# Fitting a helical minibinder to a clostridial ORF6C domain

The site on this target, an ORF6C domain-containing protein from Clostridium, posed a problem of mixed chemistry. Its largely helical surface set aromatic and aliphatic side chains among acids and bases, so a binder had to cover the greasy parts without stranding the charges beside them. All structures and binding effects described here were predicted by computation, not measured.

Target sequence: MNNLVLKEKQEFMGIQIPVIEGGFGEGQKVVLAKTVAEIHQYENGEKSINLLINRNIDRFDSNDLINLCNENFKVSARNLGFITSNAQKQCFLLSQRGYTKLVAMMDNSNDKKWDVMNNLIDDYFSMRNQLSSGQAPKEISAIDLFESQLLALREVESRVEEVDKKFEDLPLIGGEPEELQKTVRQVGTKALGGHGSPAYKDKSLSSKVYKNVWKFVKEQFNVNTYKAIKRKYLSKAKEIAESYTLPFYLQEEIELINSQGKMNI

Starting 78-residue minibinder: SLESAKEALDIVEDAIDNDPEYKNDPDIAFLYINLAAAYINLLRKRKRRGEVDDEDKTDEEIKALQNKSADLFLSVLD

The starting design could not be placed reliably on the target. Each variant made two changes to the binder and was compared with the incumbent, the best design up to that point.

## 1. Positions 27 and 73

The first variant changed aspartate 27 to asparagine in helix 3 and phenylalanine 73 to tyrosine in helix 4. Neither original residue had dependable contacts. Predicted affinity fell. The placement remained uncertain, so the cost could not be traced to either the lost charge or the added hydroxyl.

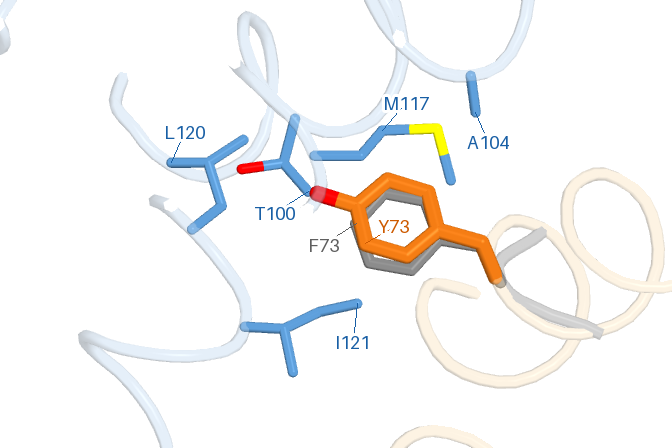
Phenylalanine 73 to tyrosine near target Ala104, Met117 and Ile121, with the old side chain gray, the new one orange and target residues blue. Here and below, any dashes link polar atoms that lie close in one sampled model; the text goes by what most predictions agree on, which may be fewer bonds.

## 2. Positions 30 and 77

Two hydrophobic residues with no established partners were replaced: phenylalanine 30 to methionine in helix 3, and leucine 77 to aspartate in helix 4. The result was a decrease in predicted affinity, again without a settled binding mode. Giving up a ring and putting a charge in place of a leucine may have removed useful nonpolar surface.

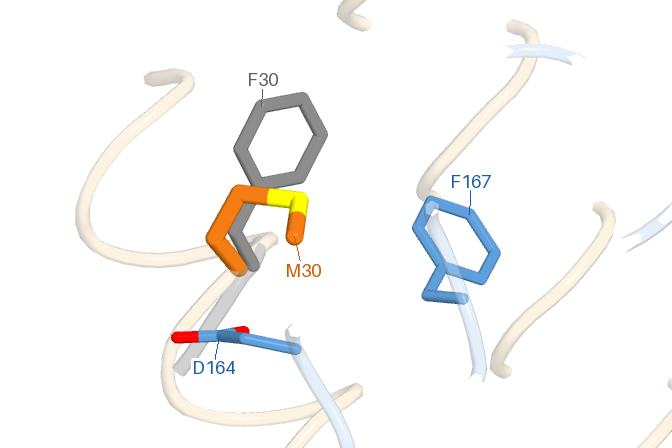
Phenylalanine 30 to methionine, with target Asp164 and Phe167.

## 3. Positions 31 and 70

Leucine 31 to threonine in helix 3 came with alanine 70 to phenylalanine in helix 4, both at positions whose contacts were unknown. Predicted affinity decreased. Threonine favors helices less than leucine, and phenylalanine needs far more room than alanine, but no reliable complex emerged to test either explanation.

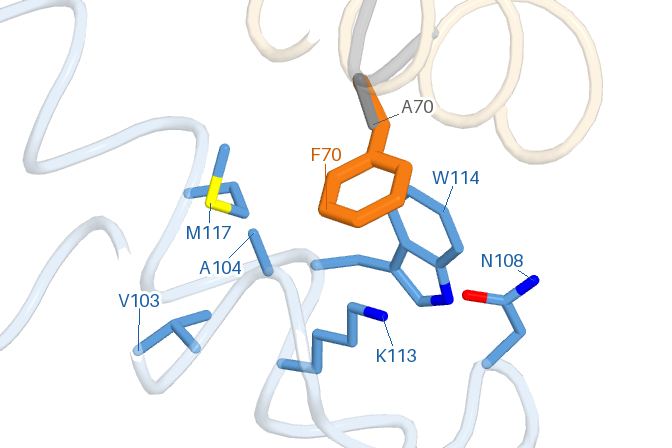
Alanine 70 to phenylalanine among target Ala104, Asn108, Lys113 and Trp114.

## 4. Positions 30 and 33

This variant changed phenylalanine 30 to leucine and isoleucine 33 to valine, neighbors on one face of helix 3 with no assignable contacts. Although both positions stayed hydrophobic, predicted affinity fell. The binder still lacked a definite position, and the effects of the two smaller side chains could not be separated.

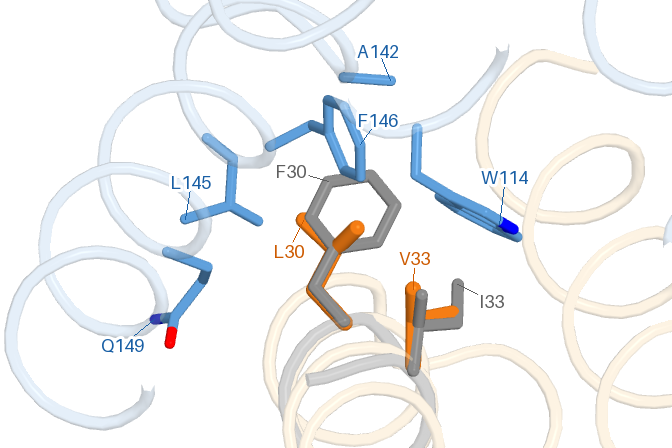
Phenylalanine 30 to leucine and isoleucine 33 to valine, with target Trp114, Leu145 and Phe146.

## 5. Positions 27 and 31

Aspartate 27 to tryptophan and leucine 31 to asparagine reversed the polarity of two successive turns of helix 3, where no partners had been identified. A fall in predicted affinity followed. The large new ring did not anchor the binder, and there were no trustworthy contacts to explain the loss.

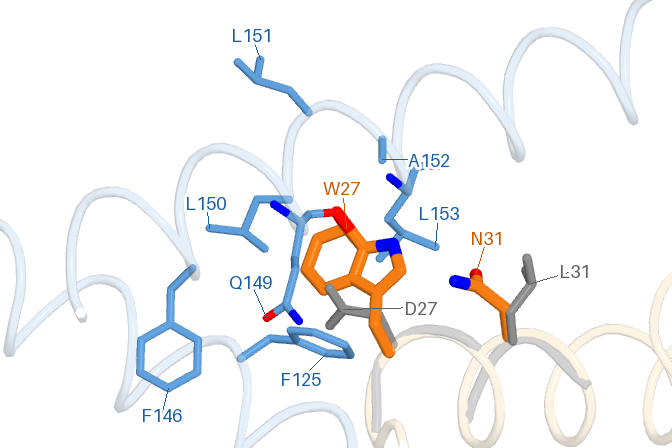
Aspartate 27 to tryptophan and leucine 31 to asparagine, with target Phe125, Phe146 and Leu150.

## 6. Positions 51 and 78

Two loop acids without defined contacts were changed, glutamate 51 to aspartate and the terminal aspartate 78 to asparagine. Predicted affinity was essentially unchanged, and the incumbent stayed. In this model the binder's Asp51 made no consistent contact, while Asn78 only grazed the target's Arg97 and Lys101. Such peripheral positions probably offered little leverage.

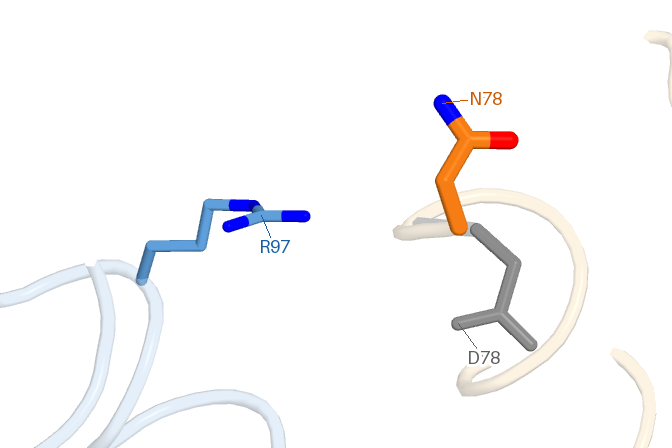
Aspartate 78 to asparagine beside target Arg97.

## 7. Positions 27 and 69

Aspartate 27 to histidine was paired with serine 69 to glycine in helix 4. What the originals touched was uncertain. The pair lowered predicted affinity and left the placement unresolved. Glycine tends to loosen a helix, though the missing carboxylate could equally have been responsible.

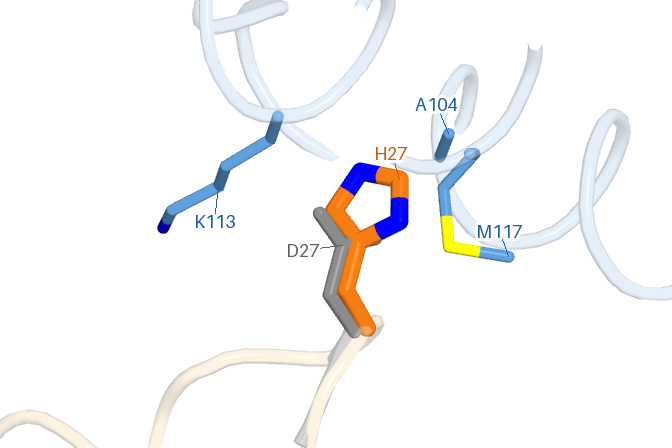
Aspartate 27 to histidine, with target Ala104, Lys113 and Met117.

## 8. Positions 30 and 78

Next came phenylalanine 30 to glutamine, together with aspartate 78 to asparagine, still with no firm contacts for either original. Predicted affinity decreased, and the docking remained ambiguous. Because Asn78 had appeared in variant 6 without a net penalty, the swap of an aromatic ring for a polar amide was the likelier cause.

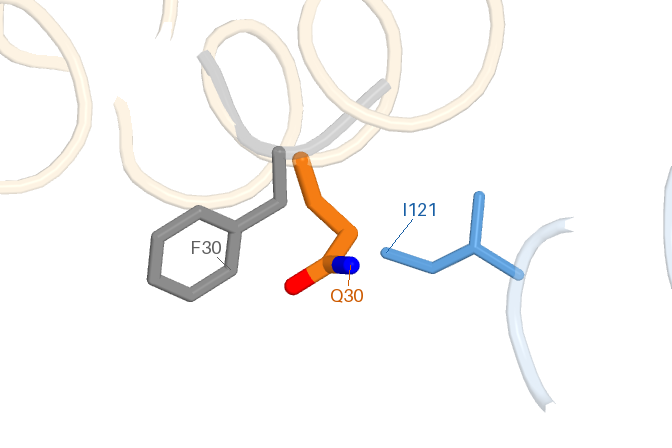
Phenylalanine 30 to glutamine near target Ile121.

## 9. Positions 27 and 73

Aspartate 27 to glutamate lengthened an acid, and phenylalanine 73 to leucine exchanged a ring for a branched chain. Neither starting residue had known partners. Predicted affinity fell here too, with no dependable complex to inspect. Preserving charge at one position and hydrophobicity at the other was not enough.

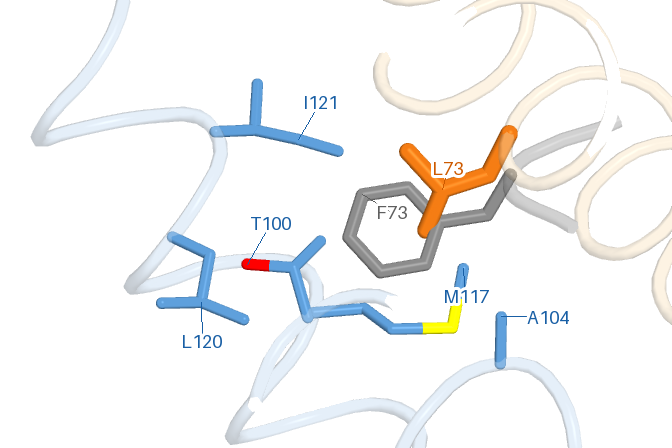
Phenylalanine 73 to leucine near target Thr100, Ala104, Met117 and Leu120.

## 10. Positions 66 and 73

Both changes lay in helix 4, whose contacts were still undefined: glutamine 66 to arginine and phenylalanine 73 to isoleucine. Predicted affinity rose, and this variant became the incumbent.

The binder now had a definite placement. Its Arg66 lay against the target's Asn108 and Trp114 and formed a salt bridge with Asp111, while its Ile73 nestled against target Ala104 and Met117. Arginine plausibly suited a spot where an acid adjoined an aromatic ring, since it offers both a charge and a flat surface. Isoleucine may have fitted the nonpolar patch better than phenylalanine, but the credit belonged to the pair.

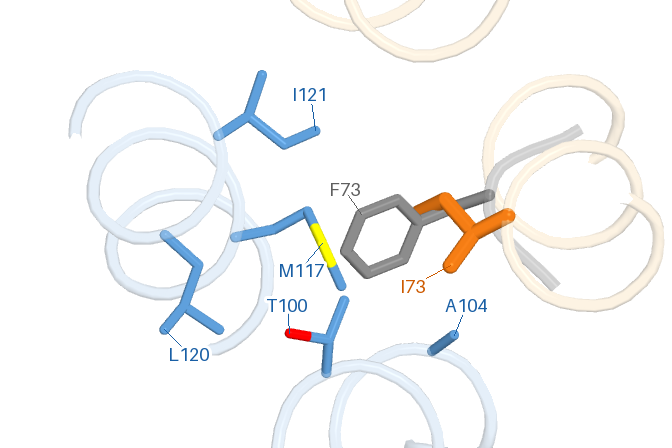
Phenylalanine 73 to isoleucine near target Ala104, Met117, Leu120 and Ile121.

## 11. Positions 8 and 74

On this new background, alanine 8 to leucine in helix 1 was combined with leucine 74 to glutamine in helix 4. The alanine had just brushed the target's Gln149, whereas the leucine had rested against target Arg59, Lys101, Ala104 and Met105.

Predicted affinity fell sharply, and the defined placement was lost. An amide was probably a poor substitute against a methionine, an alanine and the hydrocarbon stems of two basic residues. Crowding from the larger side chain at position 8 could also have contributed.

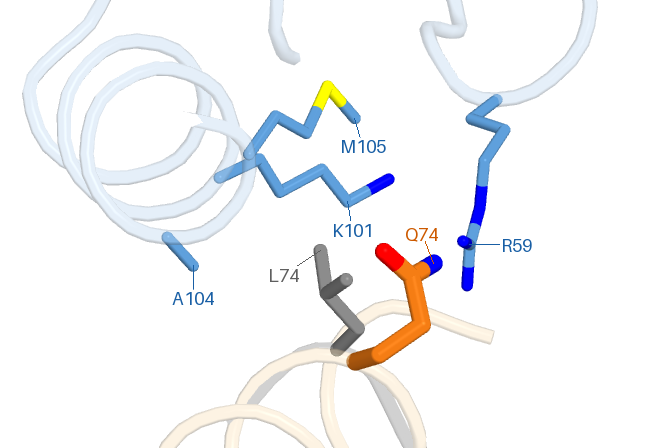
Leucine 74 to glutamine, with target Arg59, Lys101, Ala104 and Met105.

## 12. Positions 5 and 30

The changes were alanine 5 to glycine in helix 1 and phenylalanine 30 to tyrosine. In the incumbent, the alanine touched the target's Leu153, and the phenylalanine sat against target Ile121, Tyr124 and Phe125.

The decrease in predicted affinity was large, and the binder no longer docked convincingly. Tyrosine may have pushed a hydroxyl into a hydrophobic cluster with no room or partner for it. Glycine, meanwhile, removed a methyl contact and may have weakened helix 1.

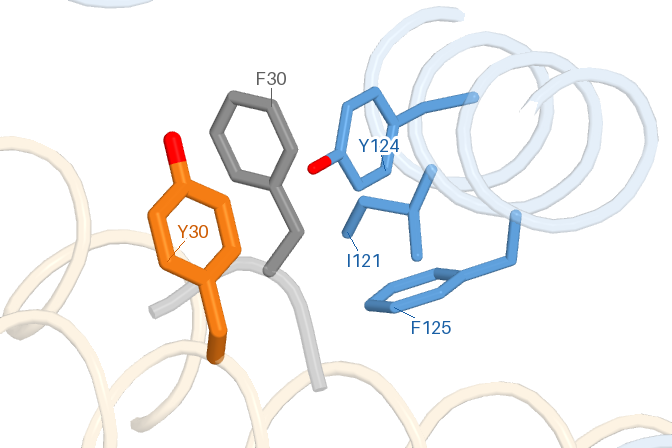
Phenylalanine 30 to tyrosine beside target Ile121, Tyr124 and Phe125.

## 13. Positions 37 and 45

Alanine 37 to glutamine and lysine 45 to arginine both fell in helix 3. The alanine had made only glancing contact with the target's Asn118, and the lysine had leaned on target Val160. Predicted affinity increased markedly, making this the new incumbent.

The binder shifted on the target. Its Gln37 reached target Trp114, and its Arg45 kept the Val160 contact while adding a salt bridge to Asp164. The glutamine probably filled space that alanine had left empty, and the broad guanidinium group may have met the acid more readily than lysine did. With two changes and a shifted pose, the gain could not be assigned to one contact.

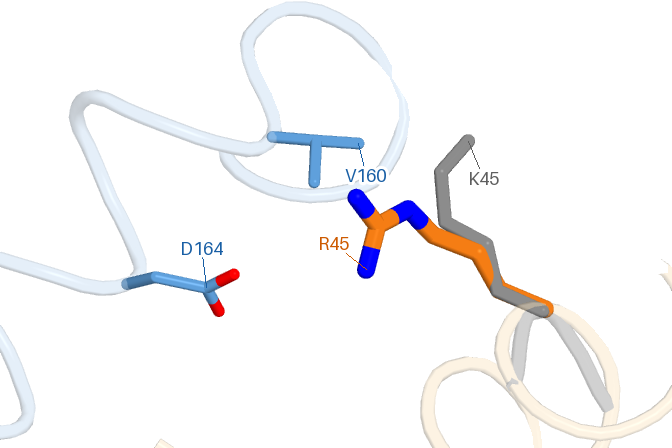
Lysine 45 to arginine, with target Val160 and Asp164.

## 14. Positions 33 and 67

Isoleucine 33 to valine trimmed a side chain that touched the target's Ile121. Asparagine 67 to aspartate, in helix 4, put a charge on a residue that hydrogen-bonded to target Asn108. Predicted affinity rose, and both changes were carried forward.

Val33 and Asp67 kept the same partners, so the contacts did not explain the gain. A carboxylate may simply have accepted the hydrogen bond better. Val33 had also appeared in the unsuccessful variant 4, a reminder that a change can be hard to judge apart from its companion and background.

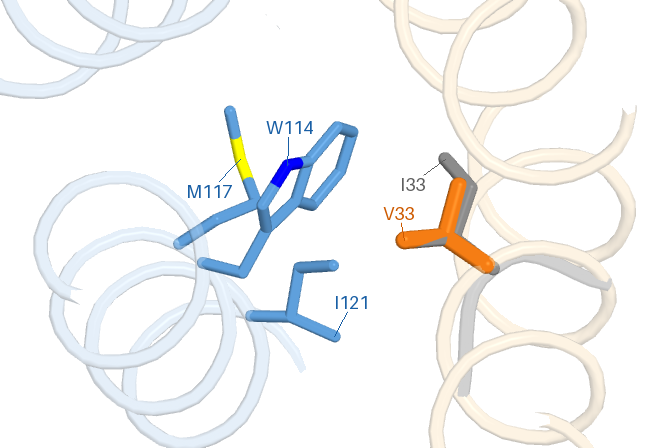
Isoleucine 33 to valine near target Trp114, Met117 and Ile121.

## 15. Positions 45 and 70

This variant changed arginine 45 to leucine and alanine 70 to serine. The arginine had touched the target's Val160 and paired with Asp164. The alanine had lightly contacted target Ala104, Asn108, Lys113 and Trp114. Predicted affinity held about level, and the incumbent was retained.

Leu45 touched Asp164 but could not pair with it, and the binder's Arg49 formed a salt bridge there instead. Ser70 hydrogen-bonded to the backbone of target Ala104 and to Asn108 and Lys113. These new polar contacts may have offset what was lost with Arg45.

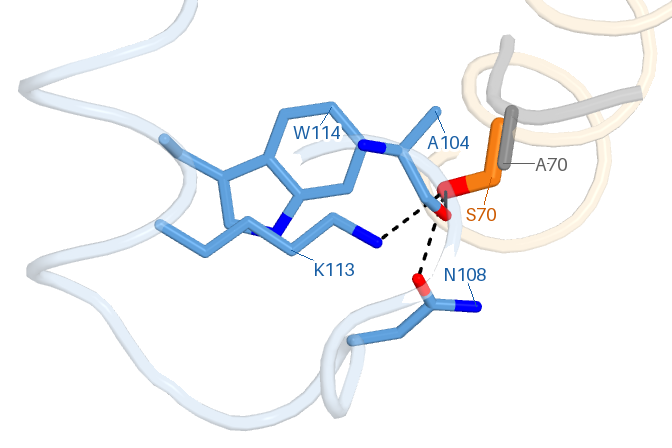
Alanine 70 to serine among target Ala104, Asn108, Lys113 and Trp114.

## 16. Positions 30 and 70

Phenylalanine 30 to isoleucine removed the ring from the target's Ile121, Tyr124 and Phe125. Alanine 70 to proline altered the small residue near target Ala104, Asn108, Lys113 and Trp114. Predicted affinity fell steeply, and no reliable placement survived. Proline lacks the backbone amide hydrogen that a helix needs and probably distorted helix 4, while isoleucine may have covered the aromatic cluster poorly.

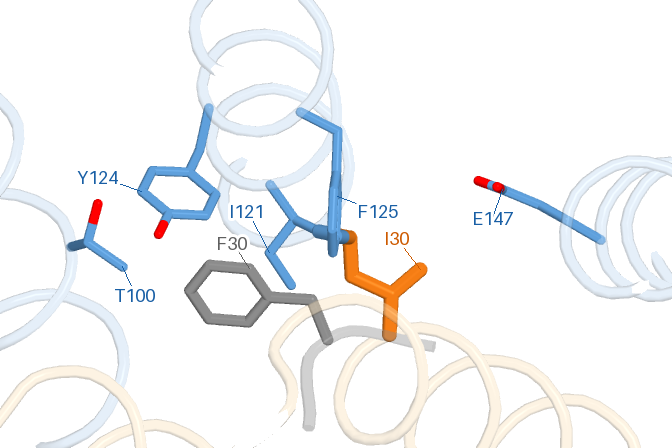
Phenylalanine 30 to isoleucine, with target Ile121, Tyr124, Phe125 and Glu147.

## 17. Positions 4 and 30

Serine 4 to histidine, in helix 1, accompanied phenylalanine 30 to isoleucine. The serine had no persistent target contact, while the phenylalanine lay against target Ile121, Tyr124 and Phe125. There was a large decrease in predicted affinity, and the placement again became uncertain. Two such losses sharing Ile30 pointed to the missing ring, although that change was never tested alone.

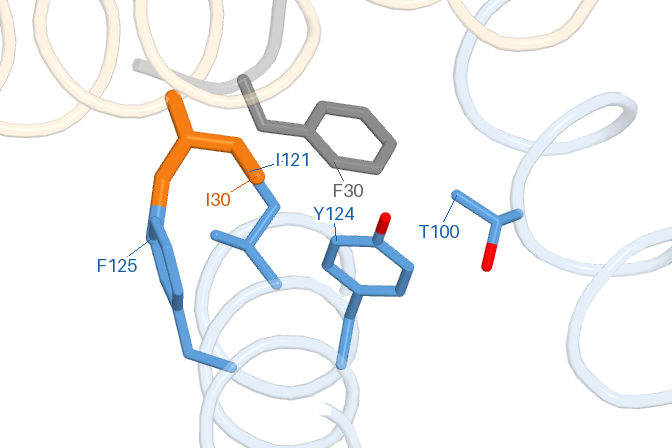
Phenylalanine 30 to isoleucine, with target Thr100, Ile121, Tyr124 and Phe125.

## What this target asked of a binder

The best design was variant 14, with a confidently modelled interface and a predicted affinity far above that of the start. It carried Val33, Gln37, Arg45, Arg66, Asp67 and Ile73.

Final sequence: SLESAKEALDIVEDAIDNDPEYKNDPDIAFLYVNLAQAYINLLRRRKRRGEVDDEDKTDEEIKALRDKSADLILSVLD

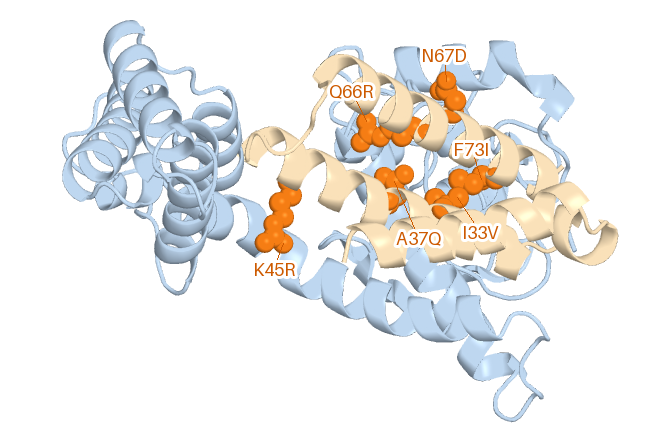
The final complex, with the target pale blue, the binder pale orange and side chains that differ from the start as orange spheres.

The predictions favored a hydrophobic center built from helices 3 and 4. The binder's Phe30 met target Ile121, Tyr124 and Phe125, with Val33 also on Ile121. Aliphatic side chains lined helix 4: Ile73 against target Ala104 and Met117, Leu74 against Ala104 and Met105, and Leu77 against Thr100 and Lys101. The target's Trp114 was covered by the binder's Gln37, Arg66 and Ser69.

Around that center, the models favored complementary charges. The binder's Arg44 and Arg66 paired with target Asp111, and its Arg45 and Arg48 with target Asp164. Its Asp27 paired with target Arg128 and hydrogen-bonded to Tyr124, while its Asp78 paired with target Arg59 and Lys101. Further hydrogen bonds ran from binder Asp67 to target Asn108 and from binder Asn41 to target Glu157. Positions 45 and 78 showed some latitude, and position 70 accommodated alanine or serine.

Since changes always came in pairs, the warnings were inferences. The predictions argued most consistently against replacing the binder's Phe30 or Asp27, as every variant that did so lost ground. They also disfavored polar side chains at positions 74 and 77, a bulky ring or proline at 70, and glycine within the helices.